Designing a minibinder for a Hyphomonas thioesterase

The target is a PaaI family thioesterase from Hyphomonas: MRTGMWVLDRHCNGMGFLHGGMTCSFSDSALAWAVWSVTGKMSVTLKLTMEFMDIVREGTWLEAHPEVTLVDGDMVHVTAQLIKADGGIAARADAIFRTLRRKS

The starting binder is: SDYEILVVNFDDDGKPAMAVAEHGDKVSVYAVNVDGDKVTAKKVSELELASNPGDVFALMNSSMPLARNFEAVDSDEEIVAKLQDILENYR

Backbone model:
């Protein structure tokens, strides 16, 4: 599973570069969808670590490519590379989620 | 068209399964189904944007359970047209 976004001017700082906080928000959502896809459960983020490796300009199509690396009870570890349409790696994300019980 | 697709989630087969679109001051989440050449999309949640751009991702996350219960008869044809353009570029 992967999630992509169009980087628009409202996501960027005054220099036209994707704001780091917006990158974190996108990554958090993309990884949460991966956890949902694997577990069928809603979850909450316990830890999100971002490595920013390249600038992302307005107009870029940015994709998160998540991989669930461990499911241990209600704890889920997931990693992702954030890749620009040209194949360049913009960032890496590592996260830990805690799954929640479905409402019966 | 006034719609602007911001986010697409793709399933393991590379097919769109969810999309987030802005239209004016609204953000809507669509459940998406692709069956051969047929693309259908149904709005499953919506909110009016506040001043916080992060509301898009909050809405996206809260819509996860809704996206899997989809009936094609409620398809939004304007969003379908935009998704078909994306599919030509990402297949």
């Amino acid at each position: 599973m992967r999630t992509g976004m169009w980087v628009l001017d409202r996501h960027c700082n005054g220099m036209g570069f994707l704001h780091g906080g917006m990158t974190c928000s996108f990554s958090d959502s993309a990884l949460a969808w991966a956890v949902w896809s694997v577990t069928g459960k809603m979850s909450v983020t316990l830890k999100l670590t971002m490595e920013f490796m390249d600038i992302v300009r307005e107009g870029t199509w940015l994709e998160a490519h998540p991989e669930v690396t461990l499911v241990d009870g209600d704890m889920v570890h997931v990693t992702a590379q954030l890749i620009k349409a040209d194949g360049g790696i913009a960032a890496r994300a590592d996260a830990i989620f805690r799954t929640l019980r479905r409402k019966s | 068209s006034d719609y602007e697709i911001l986010v697409v989630n793709f399933d393991d087969d590379g097919k769109p399964a969810m999309a987030v679109a802005e239209h004016g001051d609204k953000v809507s989440v669509y459940a998406v189904n692709v069956d051969g050449d047929k693309v259908t999309a149904k709005k499953v949640s919506e909110l009016e944007l506040a001043s916080n751009p992060g509301d898009v991702f909050a809405l996206m996350n809260s819509s996860m359970p809704l996206a899997r219960n989809f009936e094609a008869v409620d398809s939004d044809e304007e969003i379908v047209a935009k998704l078909q353009d994306i599919l030509e570029n990402y297949r």

All structures and binding effects here are computed estimates, and only experiments could confirm them.

What happens when binder Arg68 changes to Asp? This helix arginine rests against the target's Trp36, close to the like charge of target Arg102. The predicted effect is neutral, and the starting design remains the parent. Asp68 still touches Trp36, adds a hydrogen bond to it and removes the charge clash, which suggests that the clash costs little.

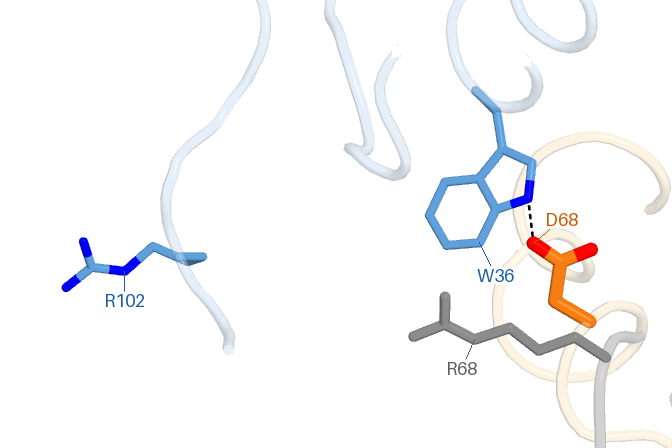
Arg68 to Asp near target Trp36 and Arg102, with the old side chain in gray, the new one in orange and target residues in blue. The close-ups each come from a single predicted structure, whose polar contacts are dashed; a bond that most other predictions lack is treated as absent in the text.

How does Phe57 to Leu fare? From the binder's first helix, the ring contacts target Met5, Met22, Ser25, Phe26 and Ser29. The predicted effect is strongly positive, and this candidate becomes the parent. Leu57 lies against Met22, Ser25 and Ser29. Meanwhile, binder Ala17 and the backbone of binder Phe10 engage target Trp33, and binder Pro53 reaches target His11. The smaller, still hydrophobic side chain probably lets the surrounding surfaces settle together.

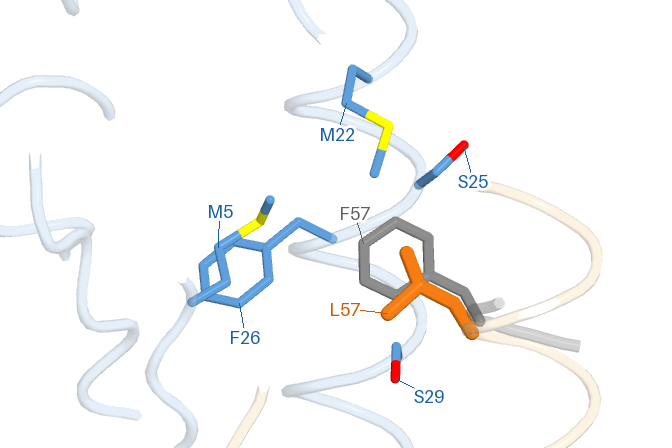
Phe57 to Leu beside target Met5, Met22, Ser25, Phe26 and Ser29.

What about Arg68 to Gln? In this parent, the arginine touches the target's Trp36, hydrogen-bonds to its Gly40 backbone and remains near its Arg102. The prediction hardly moves, so the parent stays. Gln68 keeps only the Trp36 contact, which Arg and Asp also make. Charge seems to matter little here.

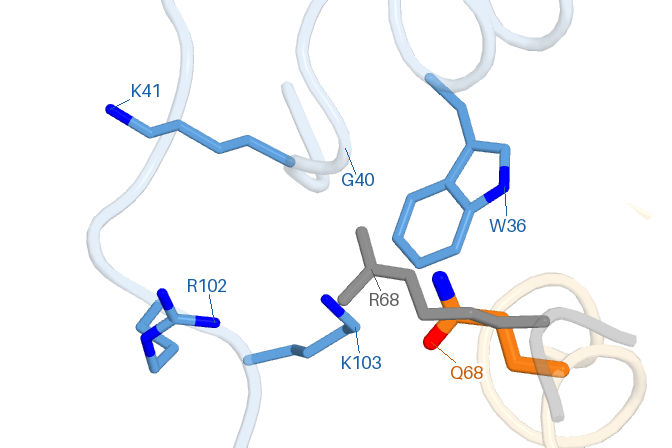
Arg68 to Gln near target Trp36, Gly40 and Arg102.

What follows from Pro65 to Trp? The proline, in the same binder helix, sits against target Trp36 and Met42. Here the predicted effect is negative and large, and the mutation is dropped. Trp65 touches the same partners, so the contacts alone do not explain the loss. The bulky indole may fit poorly where a compact ring fits well, or the helix may depend on proline for its local shape.

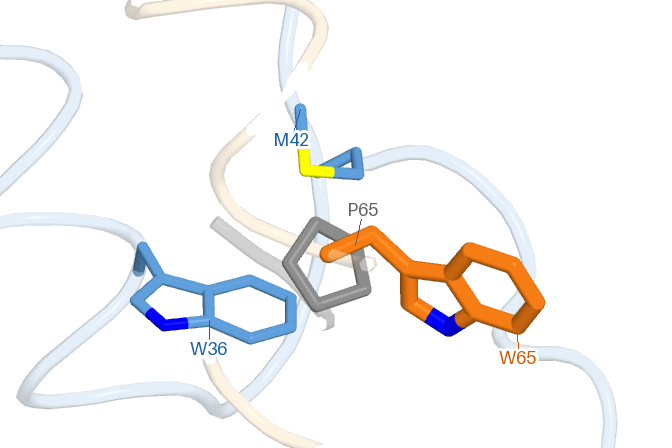
Pro65 to Trp beside target Trp36 and Met42.

How does the binder respond to Leu57 to Pro? The leucine contacts the target's Met22, Ser25 and Ser29. The predicted effect is negative, and Leu57 is retained. Pro57 only grazes the serines, while binder Pro53 loses target His11 and Met22, and binder Met18 loses target Trp33. Proline is probably too short for this site, and its lack of a backbone NH may disturb the helix.

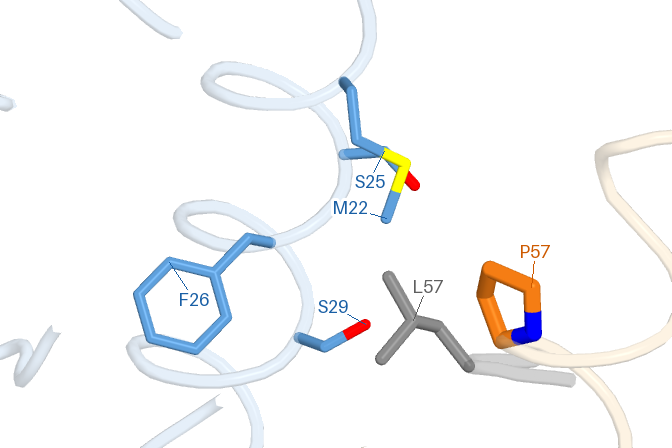
Leu57 to Pro beside target Met22, Ser25, Phe26 and Ser29.

What does Gly54 to Val do? This glycine, early in the binder's first helix, has no lasting contact with the target. The predicted effect is positive, making this candidate the new parent. Val54 reaches target Ser25, although binder Arg68 loses its hydrogen bond to target Gly40. Valine may fill a small gap, or it may steady the helix by replacing a very flexible residue.

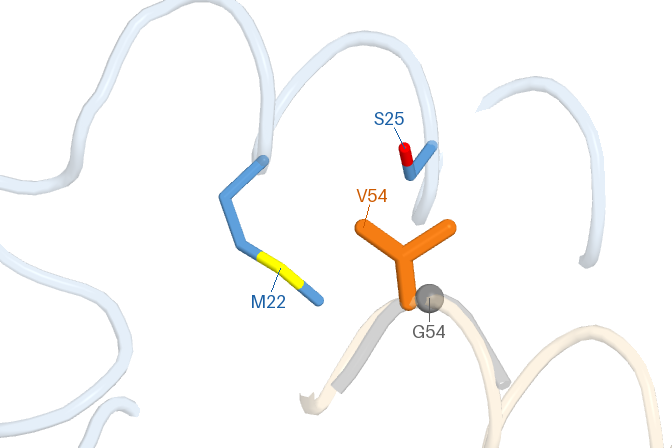
Gly54 to Val near target Met22 and Ser25.

And Ala67 to Leu, farther along that helix? The alanine makes no regular contact with the target. This mutation has a negative predicted effect and is left behind. Leu67 reaches target Trp33, as do binder Met60 and Asn61, but binder Ala17 and the Phe10 backbone lose their hold on it. Binder Val54 also leaves target Ser25. The added bulk appears to trade a favorable arrangement around Trp33 for a poorer one.

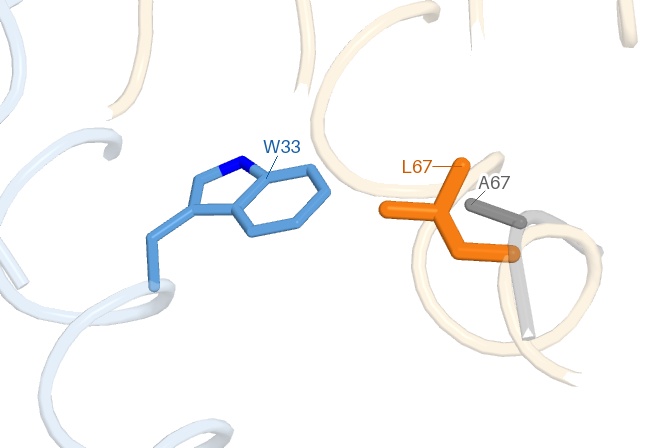
Ala67 to Leu beside target Trp33.

What is the effect of Asn9 to His? On the binder's first strand, the asparagine hydrogen-bonds to target Thr3 and touches target Trp33. The predicted effect comes out negative, so the parent is unchanged. His9 preserves both interactions and adds target Met1, yet binder Ala17 and the Phe10 backbone part from Trp33, which meets binder Met60 and Asn61 instead. The larger imidazole plausibly crowds the tryptophan.

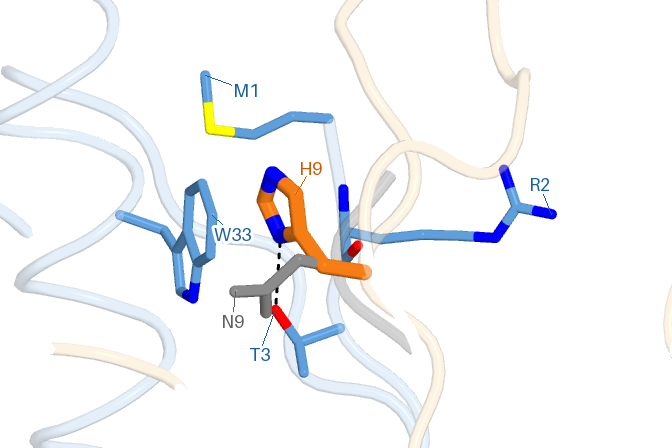
Asn9 to His among target Met1, Arg2, Thr3 and Trp33.

What happens next door, with Val8 to Glu? The binder's valine pairs its backbone with target Gly4 and lays its side chain against target Trp61. The predicted effect is strongly negative, and Val8 stays. Glu8 maintains the backbone hydrogen bond but loses Trp61, and some binder contacts with target Trp33 and Trp36 disappear too. Valine suits both a strand and an aromatic neighbor, whereas a carboxylate is costly to remove from water. Backbone pairing alone appears insufficient.

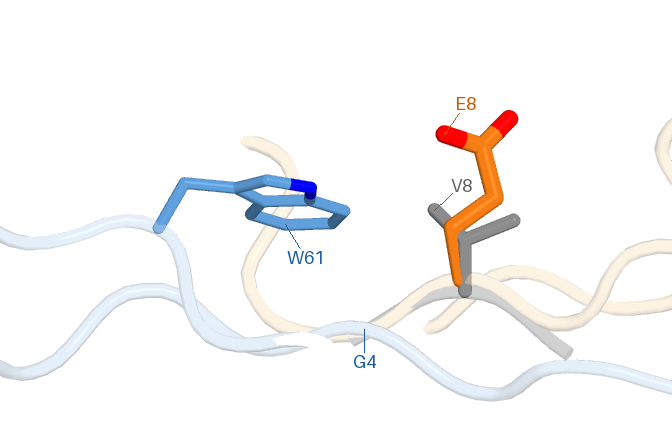
Val8 to Glu beside target Gly4 and Trp61.

How does Ala17 to Val turn out? This alanine, on the binder's second strand, lies against target Trp33. The candidate is set aside, because its predicted effect is negative. Val17 still touches Trp33, while binder Val54 loses target Ser25. Perhaps the branched side chain holds the proteins a little farther apart, though the contacts offer little evidence.

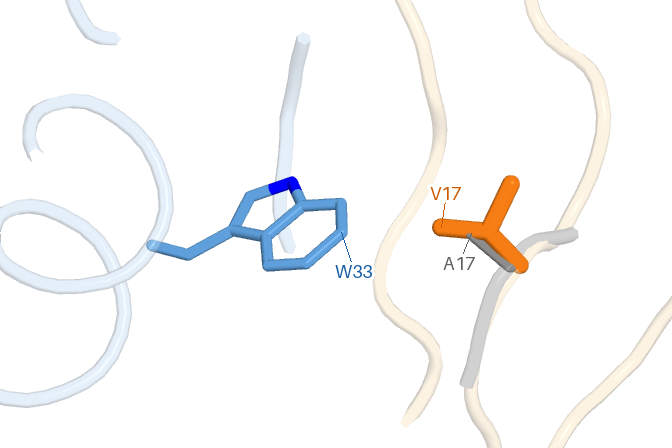
Ala17 to Val beside target Trp33.

What about Asp11 to Ser? At the end of the binder's first strand, the aspartate only brushes target Met1 and Trp33. The predicted effect is negligible, and the parent is kept. Ser11 is just as marginal, suggesting that the interface makes little use of the acidic side chain.

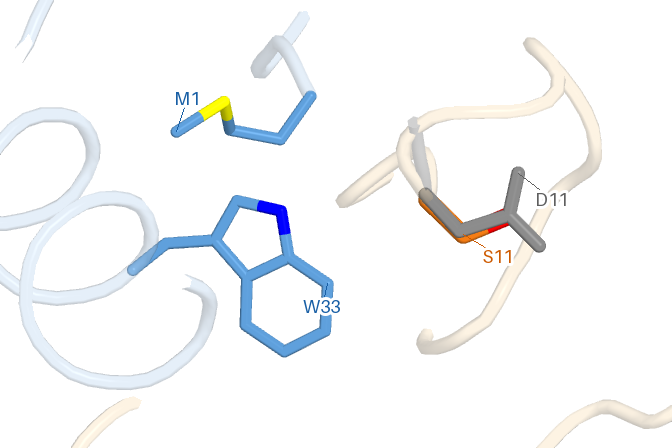
Asp11 to Ser near target Met1 and Trp33.

What comes of Leu49 to Ala? The leucine sits in a binder loop, with no sustained target contact. The predicted effect is positive, and this candidate takes over as parent. Ala49 makes no such contact either, and binder Val54 loses target Ser25, so the contacts do not explain the gain. A change in how the loop positions the following helix is one possibility.

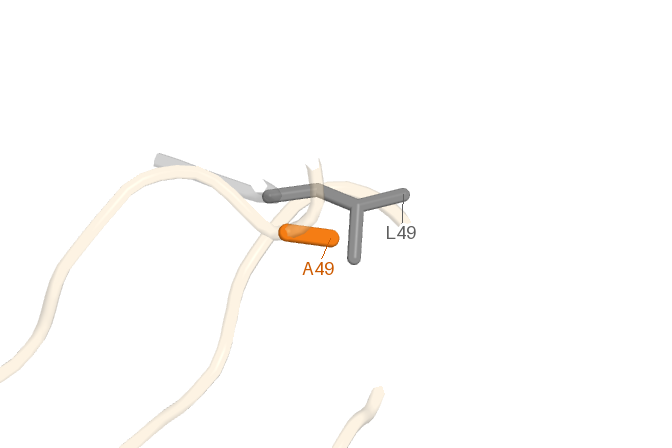
Leu49 to Ala, with no target residue close enough to be drawn.

How does Ile5 to Val compare? This isoleucine on the binder's first strand scarcely reaches target Trp6. With an essentially neutral predicted effect, the mutation is not adopted. Val5 is equally peripheral. Both residues are branched and favor strands, so they probably serve the fold alike.

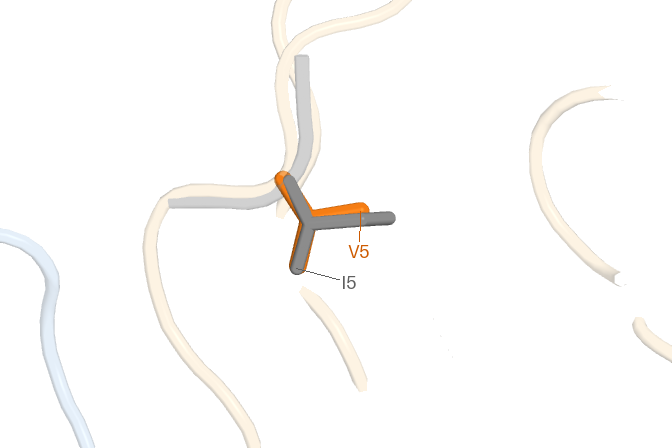
Ile5 to Val, with no target residue close enough to be drawn.

What does Tyr90 to Phe change? In the binder's tail, the tyrosine rests on target Trp61 and hydrogen-bonds to it. The prediction is about level with the parent, which stays. Phe90 keeps the ring contact without the hydrogen bond, so the hydroxyl seems dispensable.

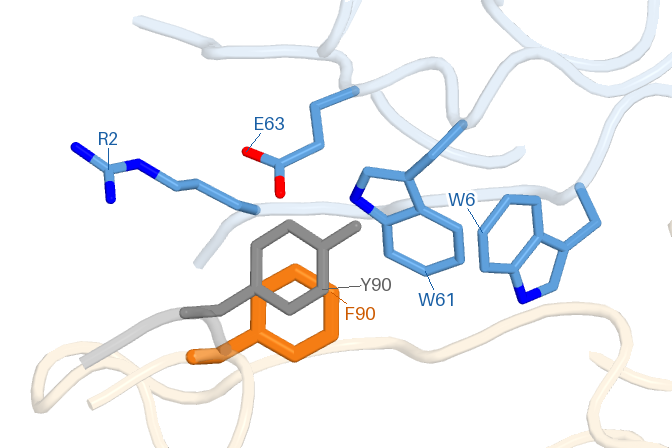
Tyr90 to Phe near target Arg2, Trp6, Trp61 and Glu63.

How does Asn9 to His behave in the parent that carries Ala49? The asparagine still hydrogen-bonds to target Thr3 and contacts target Trp33. Once more the predicted effect is negative, and Asn9 is kept. His9 adds contact with target Met1 and a hydrogen bond to the target's Arg2 backbone. However, binder Ala17 and the Phe10 backbone again lose Trp33, and binder Val7 loses target Met5. The repetition supports the idea that histidine's extra contacts come at its neighbors' expense.

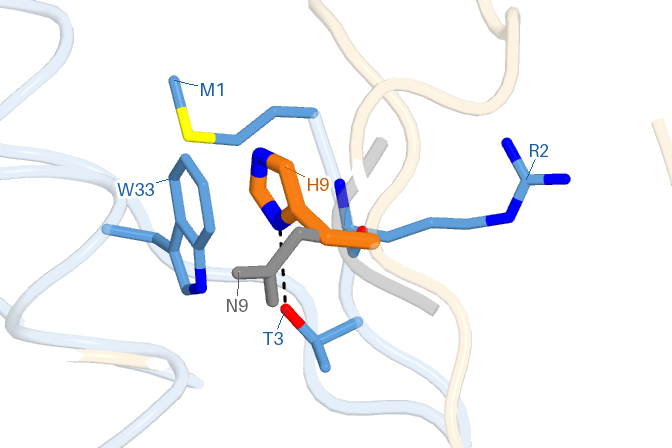
Asn9 to His among target Met1, Arg2, Thr3 and Trp33.

What about Met64 to Leu? From the binder's first helix, the methionine contacts target Trp33, Trp36 and Met42. The predicted effect is neither positive nor negative to any clear degree, and the parent stands. Leu64 covers the same residues, although binder Asn61 lets go of target Ser29. This hydrophobic patch appears to accept either side chain.

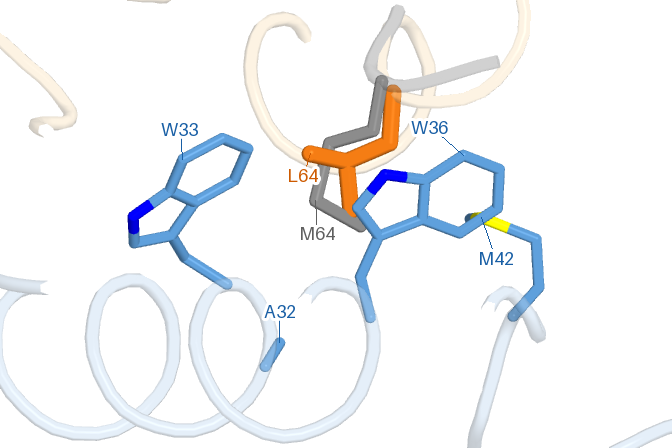
Met64 to Leu beside target Ala32, Trp33, Trp36 and Met42.

What happens with Leu57 to Phe, now that Val54 and Ala49 are present? The binder's leucine touches target Met22, Ser25, Phe26 and Ser29. A large negative effect is predicted, and Leu57 remains. Phe57 keeps those partners and adds target Met5, but binder Val7 loses Met5, and binder Ala17 and the Phe10 backbone lose target Trp33. Taken with the other candidates at this position, this suggests that phenylalanine overfills the site and proline underfills it, while leucine fits.

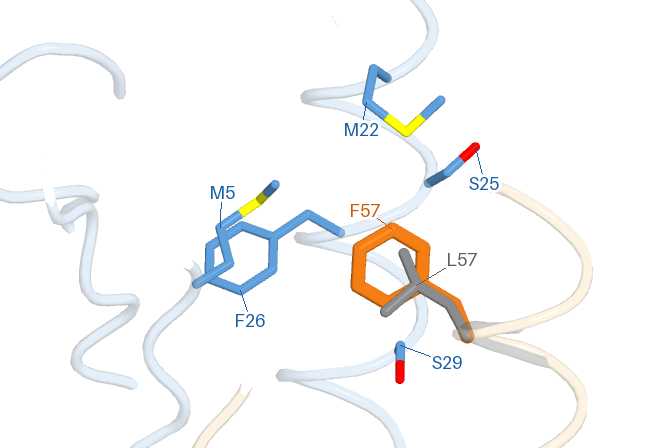
Leu57 to Phe beside target Met5, Met22, Ser25, Phe26 and Ser29.

The best design overall carries Phe57 to Leu, Gly54 to Val and Leu49 to Ala. It is predicted to be far better than the start, with a confidently modelled interface.

Its sequence is: SDYEILVVNFDDDGKPAMAVAEHGDKVSVYAVNVDGDKVTAKKVSELEAASNPVDVLALMNSSMPLARNFEAVDSDEEIVAKLQDILENYR

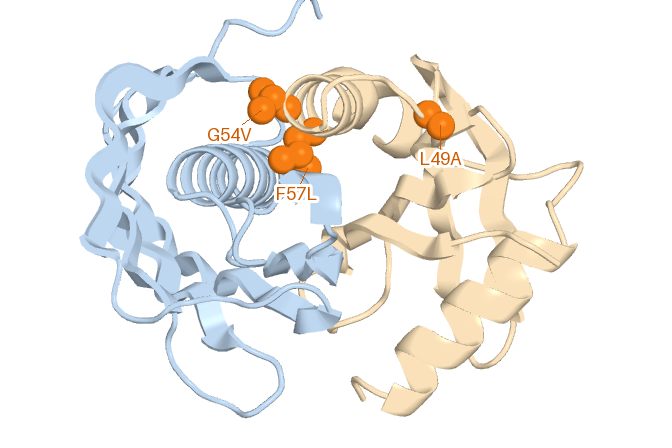
The final complex, with the target in pale blue, the binder in pale orange and the side chains that differ from the start as orange spheres.

For this target, the predictions favor a binder strand that pairs with the backbone of target Met1, Arg2, Gly4 and Trp6. That strand does well with hydrophobic Val8 against target Trp61, and with compact, polar Asn9 bonding to target Thr3. Binder Phe10 and an aromatic residue at position 90 also cover Trp61. Around target Trp33, the models prefer small residues at binder positions 17 and 67, and a hydrogen bond from the Phe10 backbone.

On the binder's helix, the predictions favor medium-sized, aliphatic Leu57 against target Met22, Ser25, Phe26 and Ser29. They accept Met or Leu at position 64 and prefer Pro to Trp at 65, both facing target Trp36 and Met42. Val54 and Ala49 help for less certain reasons, and positions 5, 11 and 68 tolerate the mutations tried. The predictions argue against Glu at 8, Phe or Pro at 57, and extra bulk near target Trp33, even when the larger side chain makes new contacts.